# Designing an antibody Fv against an Olsenella LuxR-family transcriptional regulator

The target is a LuxR-family transcriptional regulator from Olsenella, possibly a single domain of it: MAGQSVLEGEVLERATTLGGSVVTGDESALAPLSQREREVVRLVSEGLDNSQIAARLFLSEGTVRNHISAILAKLALRNRTQIAVFYYKRCQ

The starting Fv, numbered sequentially along each chain: VH: QVQLVESGPGRVKPSQTLSLTCTVSGDSISNSDYAWNWIRQPAGKELEWIGRIQSDGRTDYNPSLKSRVTISVDRSKNEFSLTLNSVTAADTAVYFCGRQKRGSGFAYWGQGTLVTVSS VL: AIQMTQSPSTLSASVGDRVTITCRASQDLDDNFAWYQQKPGKAPKLLIYDISKLQSGVPTRFSGSGSGTEFTLTISSLQPDDFASYYCQQTYLLTTFGRGTKVEIK

The two are predicted to dock like this:
């Protein structure tokens, strides 16, 4: 349960049955990040390196490095591996 | 030395398909540093990005046009092409092709070709 | 989609004036931002890329500044050749052009 101390049963079930909303815990966990930074998080979590991310997003490798640095700062993480761990623990 | 030239019919009837080709000289369409863009501009109006294709065939399209647009590449002719389906008078514009270097804007443009959609 | 708000839409100026054109994005672009000049009947010409980097062959009276969501094109001393339309562009996510600014003779 994102941000709640309640057990997952009834509260989570009611949130999912309200329908229509596509806003999920993924956006909540990544809220401090820009849309592009969120894409970088996803690609890091898929195991792409900076050159591959740059090619995928049509950005320079320098821009990708800057995004990774900003992601680490905004999420209070120390390294690239922690980005992937964060994503799988909080967004999946 | 790098030159981009748009070609195609100047007039297309409503509901038909607009097809344009951009011929590239002085550079290779297969160069992975670049993406190849289509842009249009109705008379007296704003620039509208249509989409792009990269050397590996990956395409990105303007969401407002995505359902009607296809961009493709012909490596043997060093060309890339635009197909826009189901045209209306709102699609009348000057159409430009442009080369985009990764991490940058469009440094090279074709001179543009006017396409008029009319009966 | 990233919205680009360019202002003013039209600007009247005299040769020698300092001209400032602004563009605001709906989200942070990092450095993925460019300025173009367009004259009637011609393709746009790239002036500035990466917010502040001057494209080769562009006169130094053109400069770009800004960060995040606010960007400025400045022409330090307007020349006769500078009467044209100017467009901003974001290249951060897909791409979007501003609506343009027409710089006219006063």
């Amino acid at each position: 349960m994102a941000g709640q101390s309640v057990l997952e049963g009834e509260v989570l079930e009611r949130a999912t049955t309200l329908g229509g909303s596509v806003v999920t815990g993924d956006e909540s966990a990544l809220a401090p990040l820009s849309q592009r930074e969120r894409e970088v998080v996803r690609l890091v979590s898929e195991g792409l390196d900076n050159s591959q991310i740059a090619a995928r997003l049509f950005l320079s490798e320098g821009t990708v490095r800057n995004h990774i640095s900003a992601i680490l700062a905004k999420l209070a993480l120390r390294n690239r591996t922690q980005i992937a761990v964060f994503y799988y623990k909080r967004c999946q | 030395q790098v030159q981009l030239v748009e070609s195609g019919p100047g007039r297309v009837k409503p509901s038909q398909t607009l097809s344009l080709t951009c011929t590239v000289s002085g550079d290779s369409i297969s160069n992975s540093d670049y993406a190849w863009n289509w842009i249009r501009q109705p008379a007296g109006k704003e620039l509208e990005w249509i989409g792009r294709i990269q050397s590996d065939g990956r395409t990105d399209y303007n969401p407002s046009l995505k359902s009607r647009v296809t961009i493709s590449v012909d490596r043997s002719k060093n060309e890339f092409s635009l197909t826009l389906n189901s045209v209306t008078a709102a699609d009348t514009a000057v159409y430009f092709c442009g080369r985009q270097k990764r991490g940058s804007g469009f440094a090279y443009w074709g001179q543009g070709t006017l396409v008029t959609v009319s009966s | 989609a990233i919205q680009m708000t360019q202002s003013p839409s039209t600007l009247s100026a005299s040769v020698g004036d300092r001209v400032t054109i602004t563009c605001r994005a709906s989200q942070d672009l990092d450095d993925n931002f460019a300025w173009y000049q367009q004259k009637p009947g011609k393709a746009p010409k790239l002036l500035i890329y990466d917010i502040s980097k001057l494209q080769s062959g562009v006169p130094t009276r053109f400069s770009g500044s800004g960060s995040g969501t606010e960007f400025t094109l400045t022409i330090s001393s307007l020349q006769p050749d500078d009467f044209a339309s100017y467009y901003c562009q974001q290249t951060y996510l897909l791409t979007t052009f501003g609506r343009g600014t027409k710089v006219e003779i006063k």

All structures and outcomes here come from computed predictions, not from measurements.

## Trial 1: light-chain L93P

With light-chain L93P, the modelled interface deteriorates. This CDR-L3 leucine rests against target Q35, whereas the proline variant cannot be placed reliably on the target. Proline shortens the side chain and constrains the backbone, and either could matter.

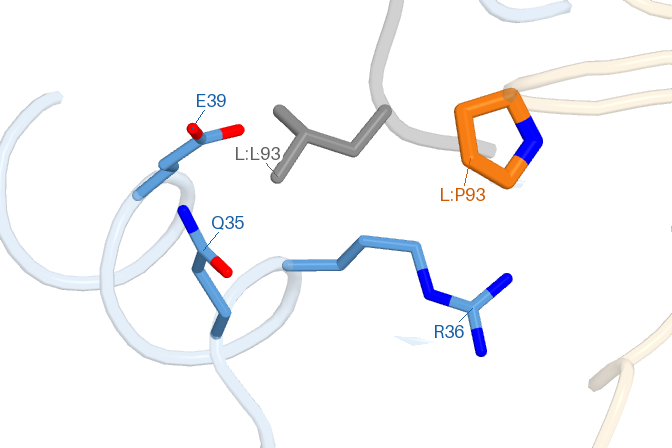
Light-chain L93P near target Q35, R36 and E39, with the old side chain gray, the new one orange and target residues blue. Throughout, dashed lines are the polar contacts of just the one model drawn; the text counts only contacts that most of the models share.

## Trial 2: heavy-chain R102K

Heavy-chain R102K decreases predicted affinity. The CDR-H3 arginine lies across target A54, A55, F58, L59 and S60; with lysine, the binding position becomes uncertain. The charge is preserved, so this design may depend on arginine's broader tip.

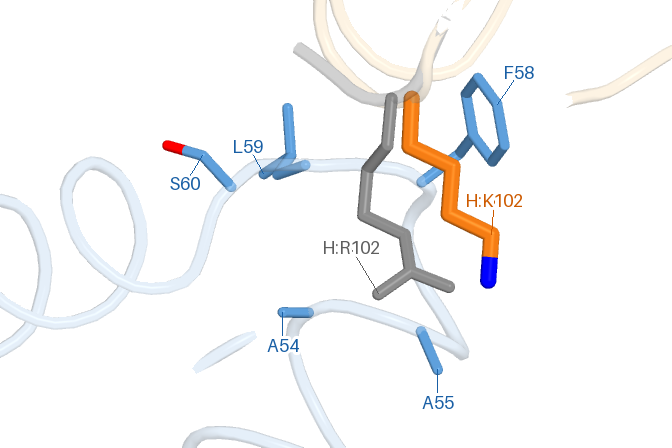
Heavy-chain R102K overlaid on the earlier pose, beside target A54, A55 and F58 to S60.

## Trial 3: light-chain N32F

The modelled interface deteriorates with light-chain N32F. The small, polar CDR-L1 asparagine only grazes target L59 and T63, and the variant finds no dependable binding position. There may be too little room for a phenyl ring.

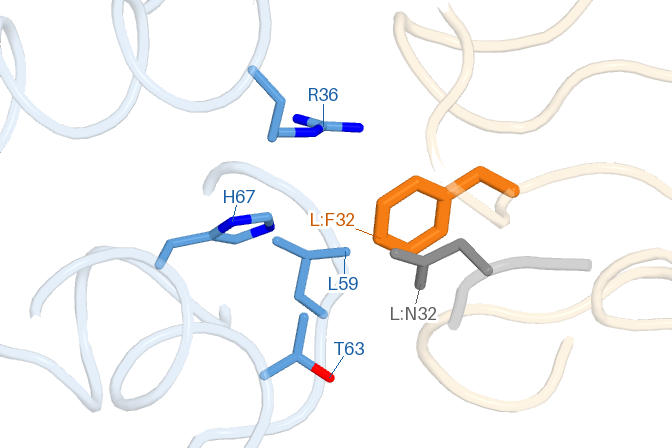
Light-chain N32F with target R36, L59, T63 and H67.

## Trial 4: light-chain T95V

Light-chain T95V improves the modelled interface and becomes the reference. Neither residue keeps steady contact with the target, although light-chain D30 now meets target T63. Exchanging a hydroxyl for a methyl may help settle CDR-L3, an indirect effect the contacts cannot confirm.

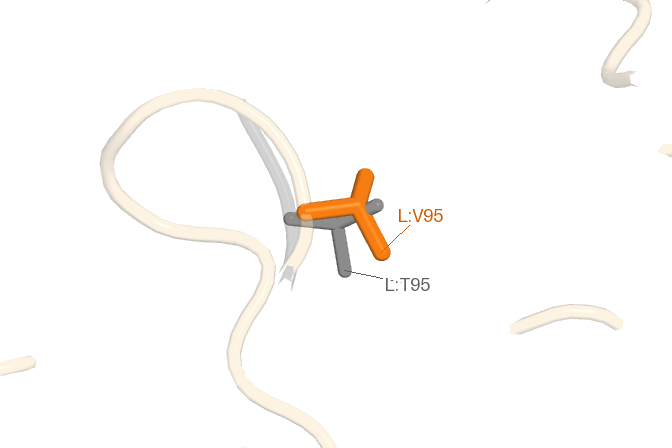
Light-chain T95V, with the old binder overlaid on the new pose and no target residue nearby.

## Trial 5: light-chain Y92L

Predicted affinity increases with light-chain Y92L, which joins V95 in the reference. Like tyrosine, leucine touches target R36 and H67 and keeps a backbone hydrogen bond with R36. It gives up a hydrogen bond to H67 but reaches target L59, suggesting that a snug nonpolar fit is worth more here. The gain comes despite heavy-chain R102 losing target A54 and light-chain D30 no longer nestling against target T63.

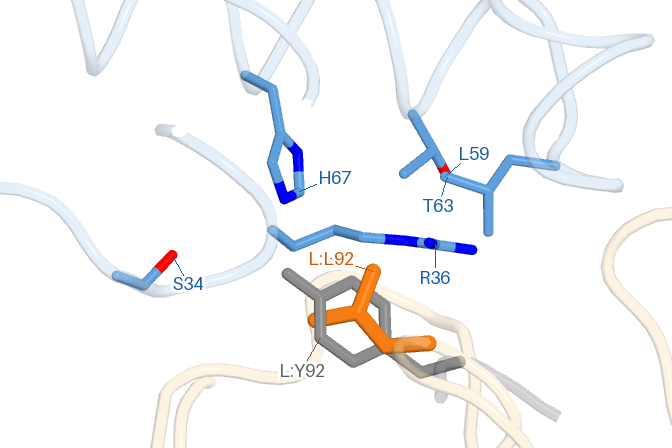
Light-chain Y92L among target S34, R36, L59, T63 and H67.

## Trial 6: heavy-chain R58D

Heavy-chain R58D makes the modelled interface deteriorate. The CDR-H2 arginine leans against target R56 despite their like charges, so an acid might seem a natural partner. Yet the short aspartate hardly reaches R56, and heavy-chain R102 loses target A55. An opposite charge apparently cannot compensate for the lost fit.

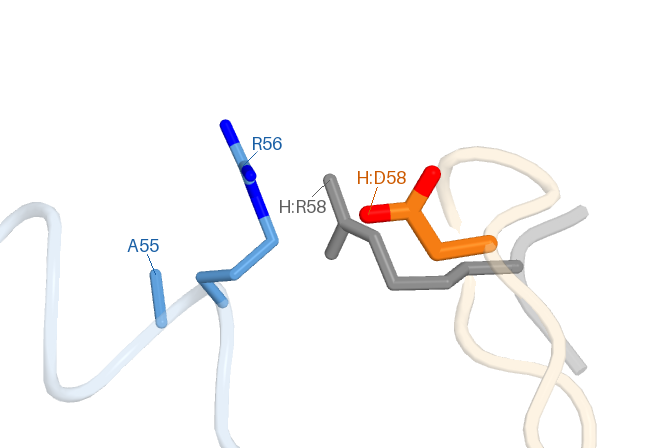
Heavy-chain R58D beside target A55 and R56.

## Trial 7: heavy-chain R102K

On the current reference, heavy-chain R102K leaves predicted affinity about the same and is not kept. Lysine retains target F58 and L59 but loses A55, whose backbone now forms a hydrogen bond with heavy-chain Q54. These changes may cancel. The contrast with trial 2 shows that a replacement's effect can depend on the surrounding design.

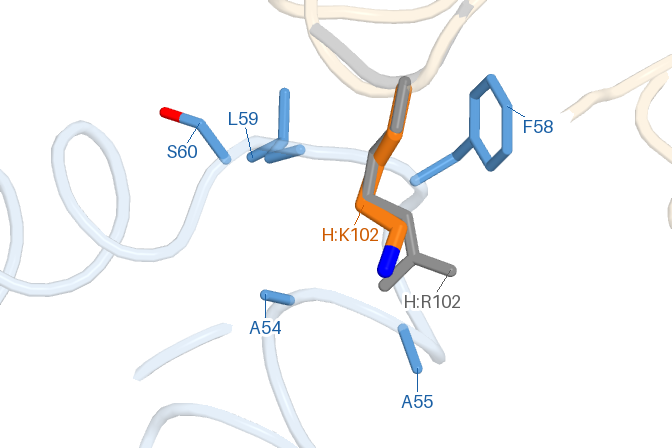
Heavy-chain R102K alongside target A54, A55 and F58 to S60.

## Trial 8: heavy-chain A35K and light-chain D30P

Together, heavy-chain A35K and light-chain D30P sharply decrease predicted affinity. In the reference, A35 in CDR-H1 sits against target F58, while D30 in CDR-L1 hydrogen-bonds to target T63 and N66. The variant has no reliable placement. Lysine could crowd F58 and proline cannot make aspartate's side-chain bonds, but their effects are not separated.

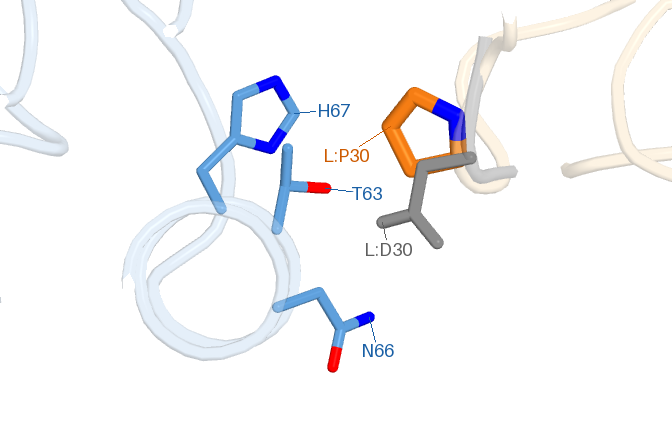
Light-chain D30P overlaid on the earlier pose, near target T63, N66 and H67.

## Trial 9: light-chain N32S and L92I

The modelled interface deteriorates greatly with light-chain N32S and L92I. In the reference, N32 hydrogen-bonds to target T63 and L92 fits against target R36, L59 and H67; the variant's position is unresolved. Serine may be too short, or isoleucine may branch too near the backbone, and either or both could be responsible.

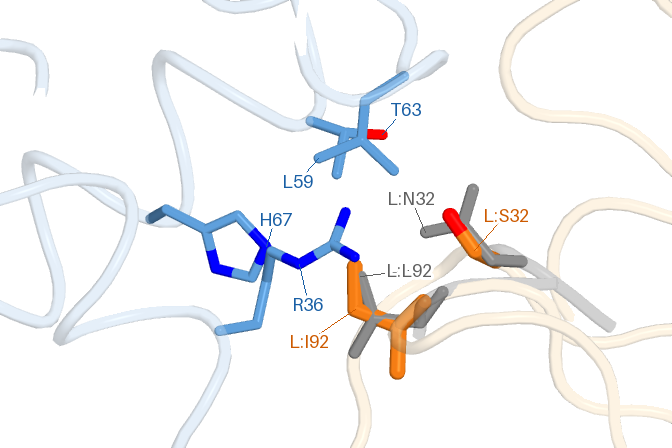
Light-chain N32S and L92I with target R36, L59, T63 and H67.

## Trial 10: light-chain S52D

Light-chain S52D leaves the modelled interface essentially unchanged, and the reference stands. This CDR-L2 position makes no lasting target contact as serine or aspartate, so the added charge probably has nothing to engage.

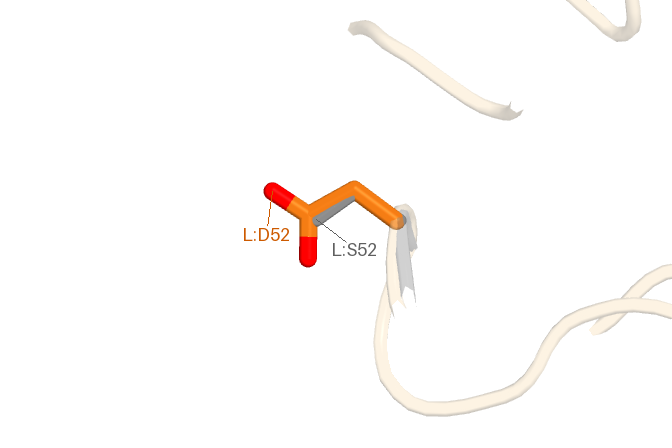
Light-chain S52D, with the old binder overlaid on the new pose and no target residue nearby.

## Trial 11: heavy-chain R102I

Predicted affinity decreases steeply with heavy-chain R102I. Arginine spans target A55, F58 and L59, but isoleucine holds only F58. New hydrogen bonds from heavy-chain Q54 and R58 to the target's A55 backbone do not rescue it. Since lysine retains L59 and is tolerated on this reference, length, positive charge or both seem important.

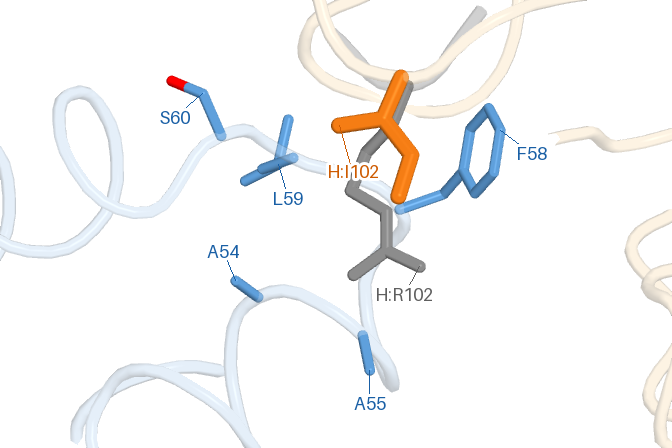
Heavy-chain R102I near target A54, A55 and F58 to S60.

## Trial 12: heavy-chain R102K and light-chain L93G

Pairing heavy-chain R102K with light-chain L93G makes the modelled interface deteriorate severely. L93 lies against target Q35 and R36 in the reference, and the variant cannot be positioned with any certainty. Because R102K alone is neutral here, suspicion falls on L93G or the combination. As in trial 1, losing the leucine appears costly.

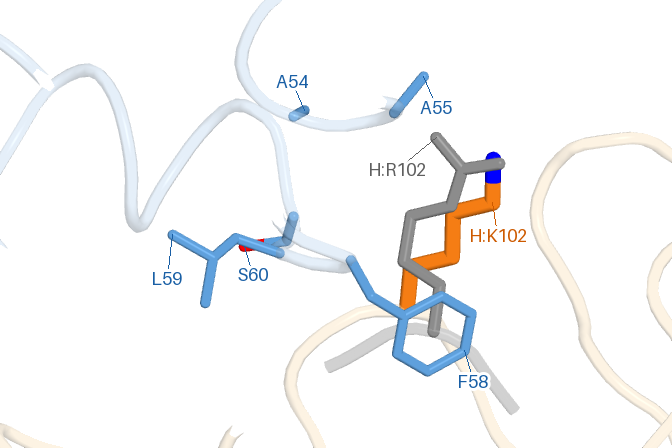
Heavy-chain R102K with target A54, A55 and F58 to S60.

## Trial 13: heavy-chain K101P

Predicted affinity holds about level with heavy-chain K101P, which is not retained. Lysine and proline both merely brush target F58. Nearby in CDR-H3, heavy-chain G103 gains a backbone-to-backbone hydrogen bond with F58, but this brings no clear benefit.

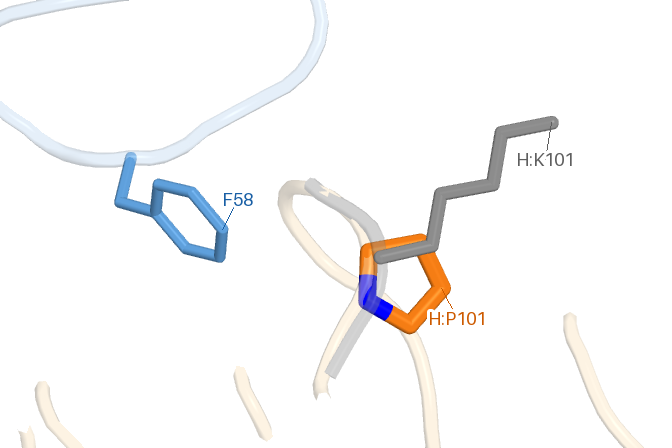
Heavy-chain K101P beside target F58.

## Trial 14: heavy-chain R102K and light-chain L94G

With heavy-chain R102K and light-chain L94G, the modelled interface improves, and both enter the reference. As in trial 7, lysine keeps target F58 and L59 and loses A55, while heavy-chain Q54 bonds to the A55 backbone. Light-chain D30 also settles against target T63 again.

R102K alone is neutral, which points to L94G or the pairing. Position 94 has no steady target contact before or after, so glycine may act by letting CDR-L3 adjust its shape.

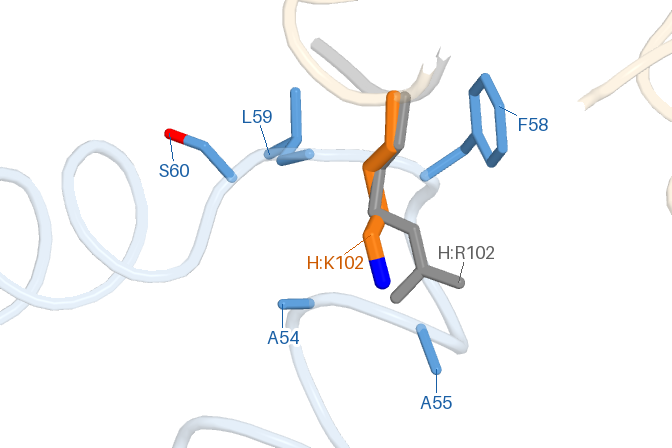
Heavy-chain R102K next to target A54, A55 and F58 to S60.

## Trial 15: heavy-chain Y34W and light-chain L92H

Heavy-chain Y34W with light-chain L92H brings a large decrease in predicted affinity. Either aromatic residue at CDR-H1 position 34 only skims target F58. Histidine at 92 preserves the backbone hydrogen bond with target R36 but loses leucine's close fit against R36, L59 and H67. That is a plausible cause, though the tryptophan may contribute.

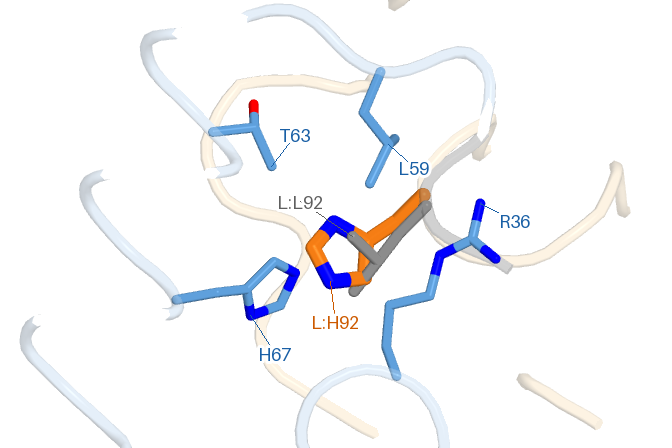
Light-chain L92H among target R36, L59, T63 and H67.

## Trial 16: heavy-chain R58Y

Under heavy-chain R58Y, the modelled interface deteriorates. Tyrosine still rests against target R56 and removes the like-charge pairing, so the contacts do not explain the decline. Arginine outperforms both alternatives tried here, for reasons that seem to go beyond simply touching R56.

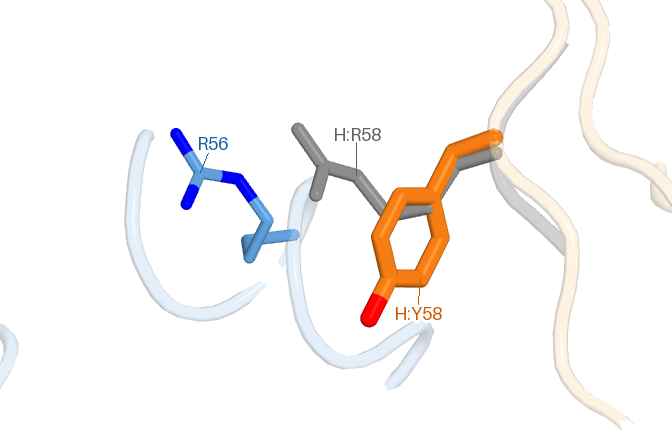
Heavy-chain R58Y beside target R56.

## What this target wants from a binder

The best design is the trial 14 reference, carrying light-chain Y92L, L94G and T95V with heavy-chain R102K. Its predicted affinity is far above that of the start, although its modelled interface is only moderately certain.

The final sequence: VH: QVQLVESGPGRVKPSQTLSLTCTVSGDSISNSDYAWNWIRQPAGKELEWIGRIQSDGRTDYNPSLKSRVTISVDRSKNEFSLTLNSVTAADTAVYFCGRQKKGSGFAYWGQGTLVTVSS VL: AIQMTQSPSTLSASVGDRVTITCRASQDLDDNFAWYQQKPGKAPKLLIYDISKLQSGVPTRFSGSGSGTEFTLTISSLQPDDFASYYCQQTLLGVTFGRGTKVEIK

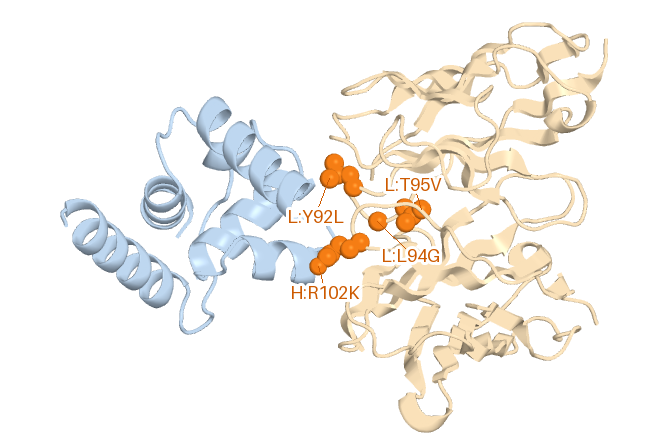
The final complex, with the target pale blue, the binder pale orange and side chains that differ from the start as orange spheres.

The predictions favor a heavy chain that surrounds target F58 with A35, R52, Q54, Q100 and a long, positively charged residue at 102 that also reaches target L59. Heavy-chain Q54 adds a hydrogen bond to the target's A55 backbone, and arginine is preferred at heavy-chain 58 despite facing target R56.

On the light chain, they favor leucine at 92 against target R36, L59 and H67, and leucine at 93 against target Q35 and R36. Small polar residues supply hydrogen bonds, D30 to target T63 and N66, and N32 to T63. Away from direct contact, light-chain V95 helps, as does G94 alongside heavy-chain K102.

The models argue against isoleucine at heavy-chain 102, aspartate or tyrosine at heavy-chain 58, phenylalanine at light-chain 32, and proline or probably glycine at light-chain 93. Heavy-chain A35K and Y34W, and light-chain D30P, N32S, L92I and L92H, appear only in unfavorable pairs, so they warrant caution without individual blame.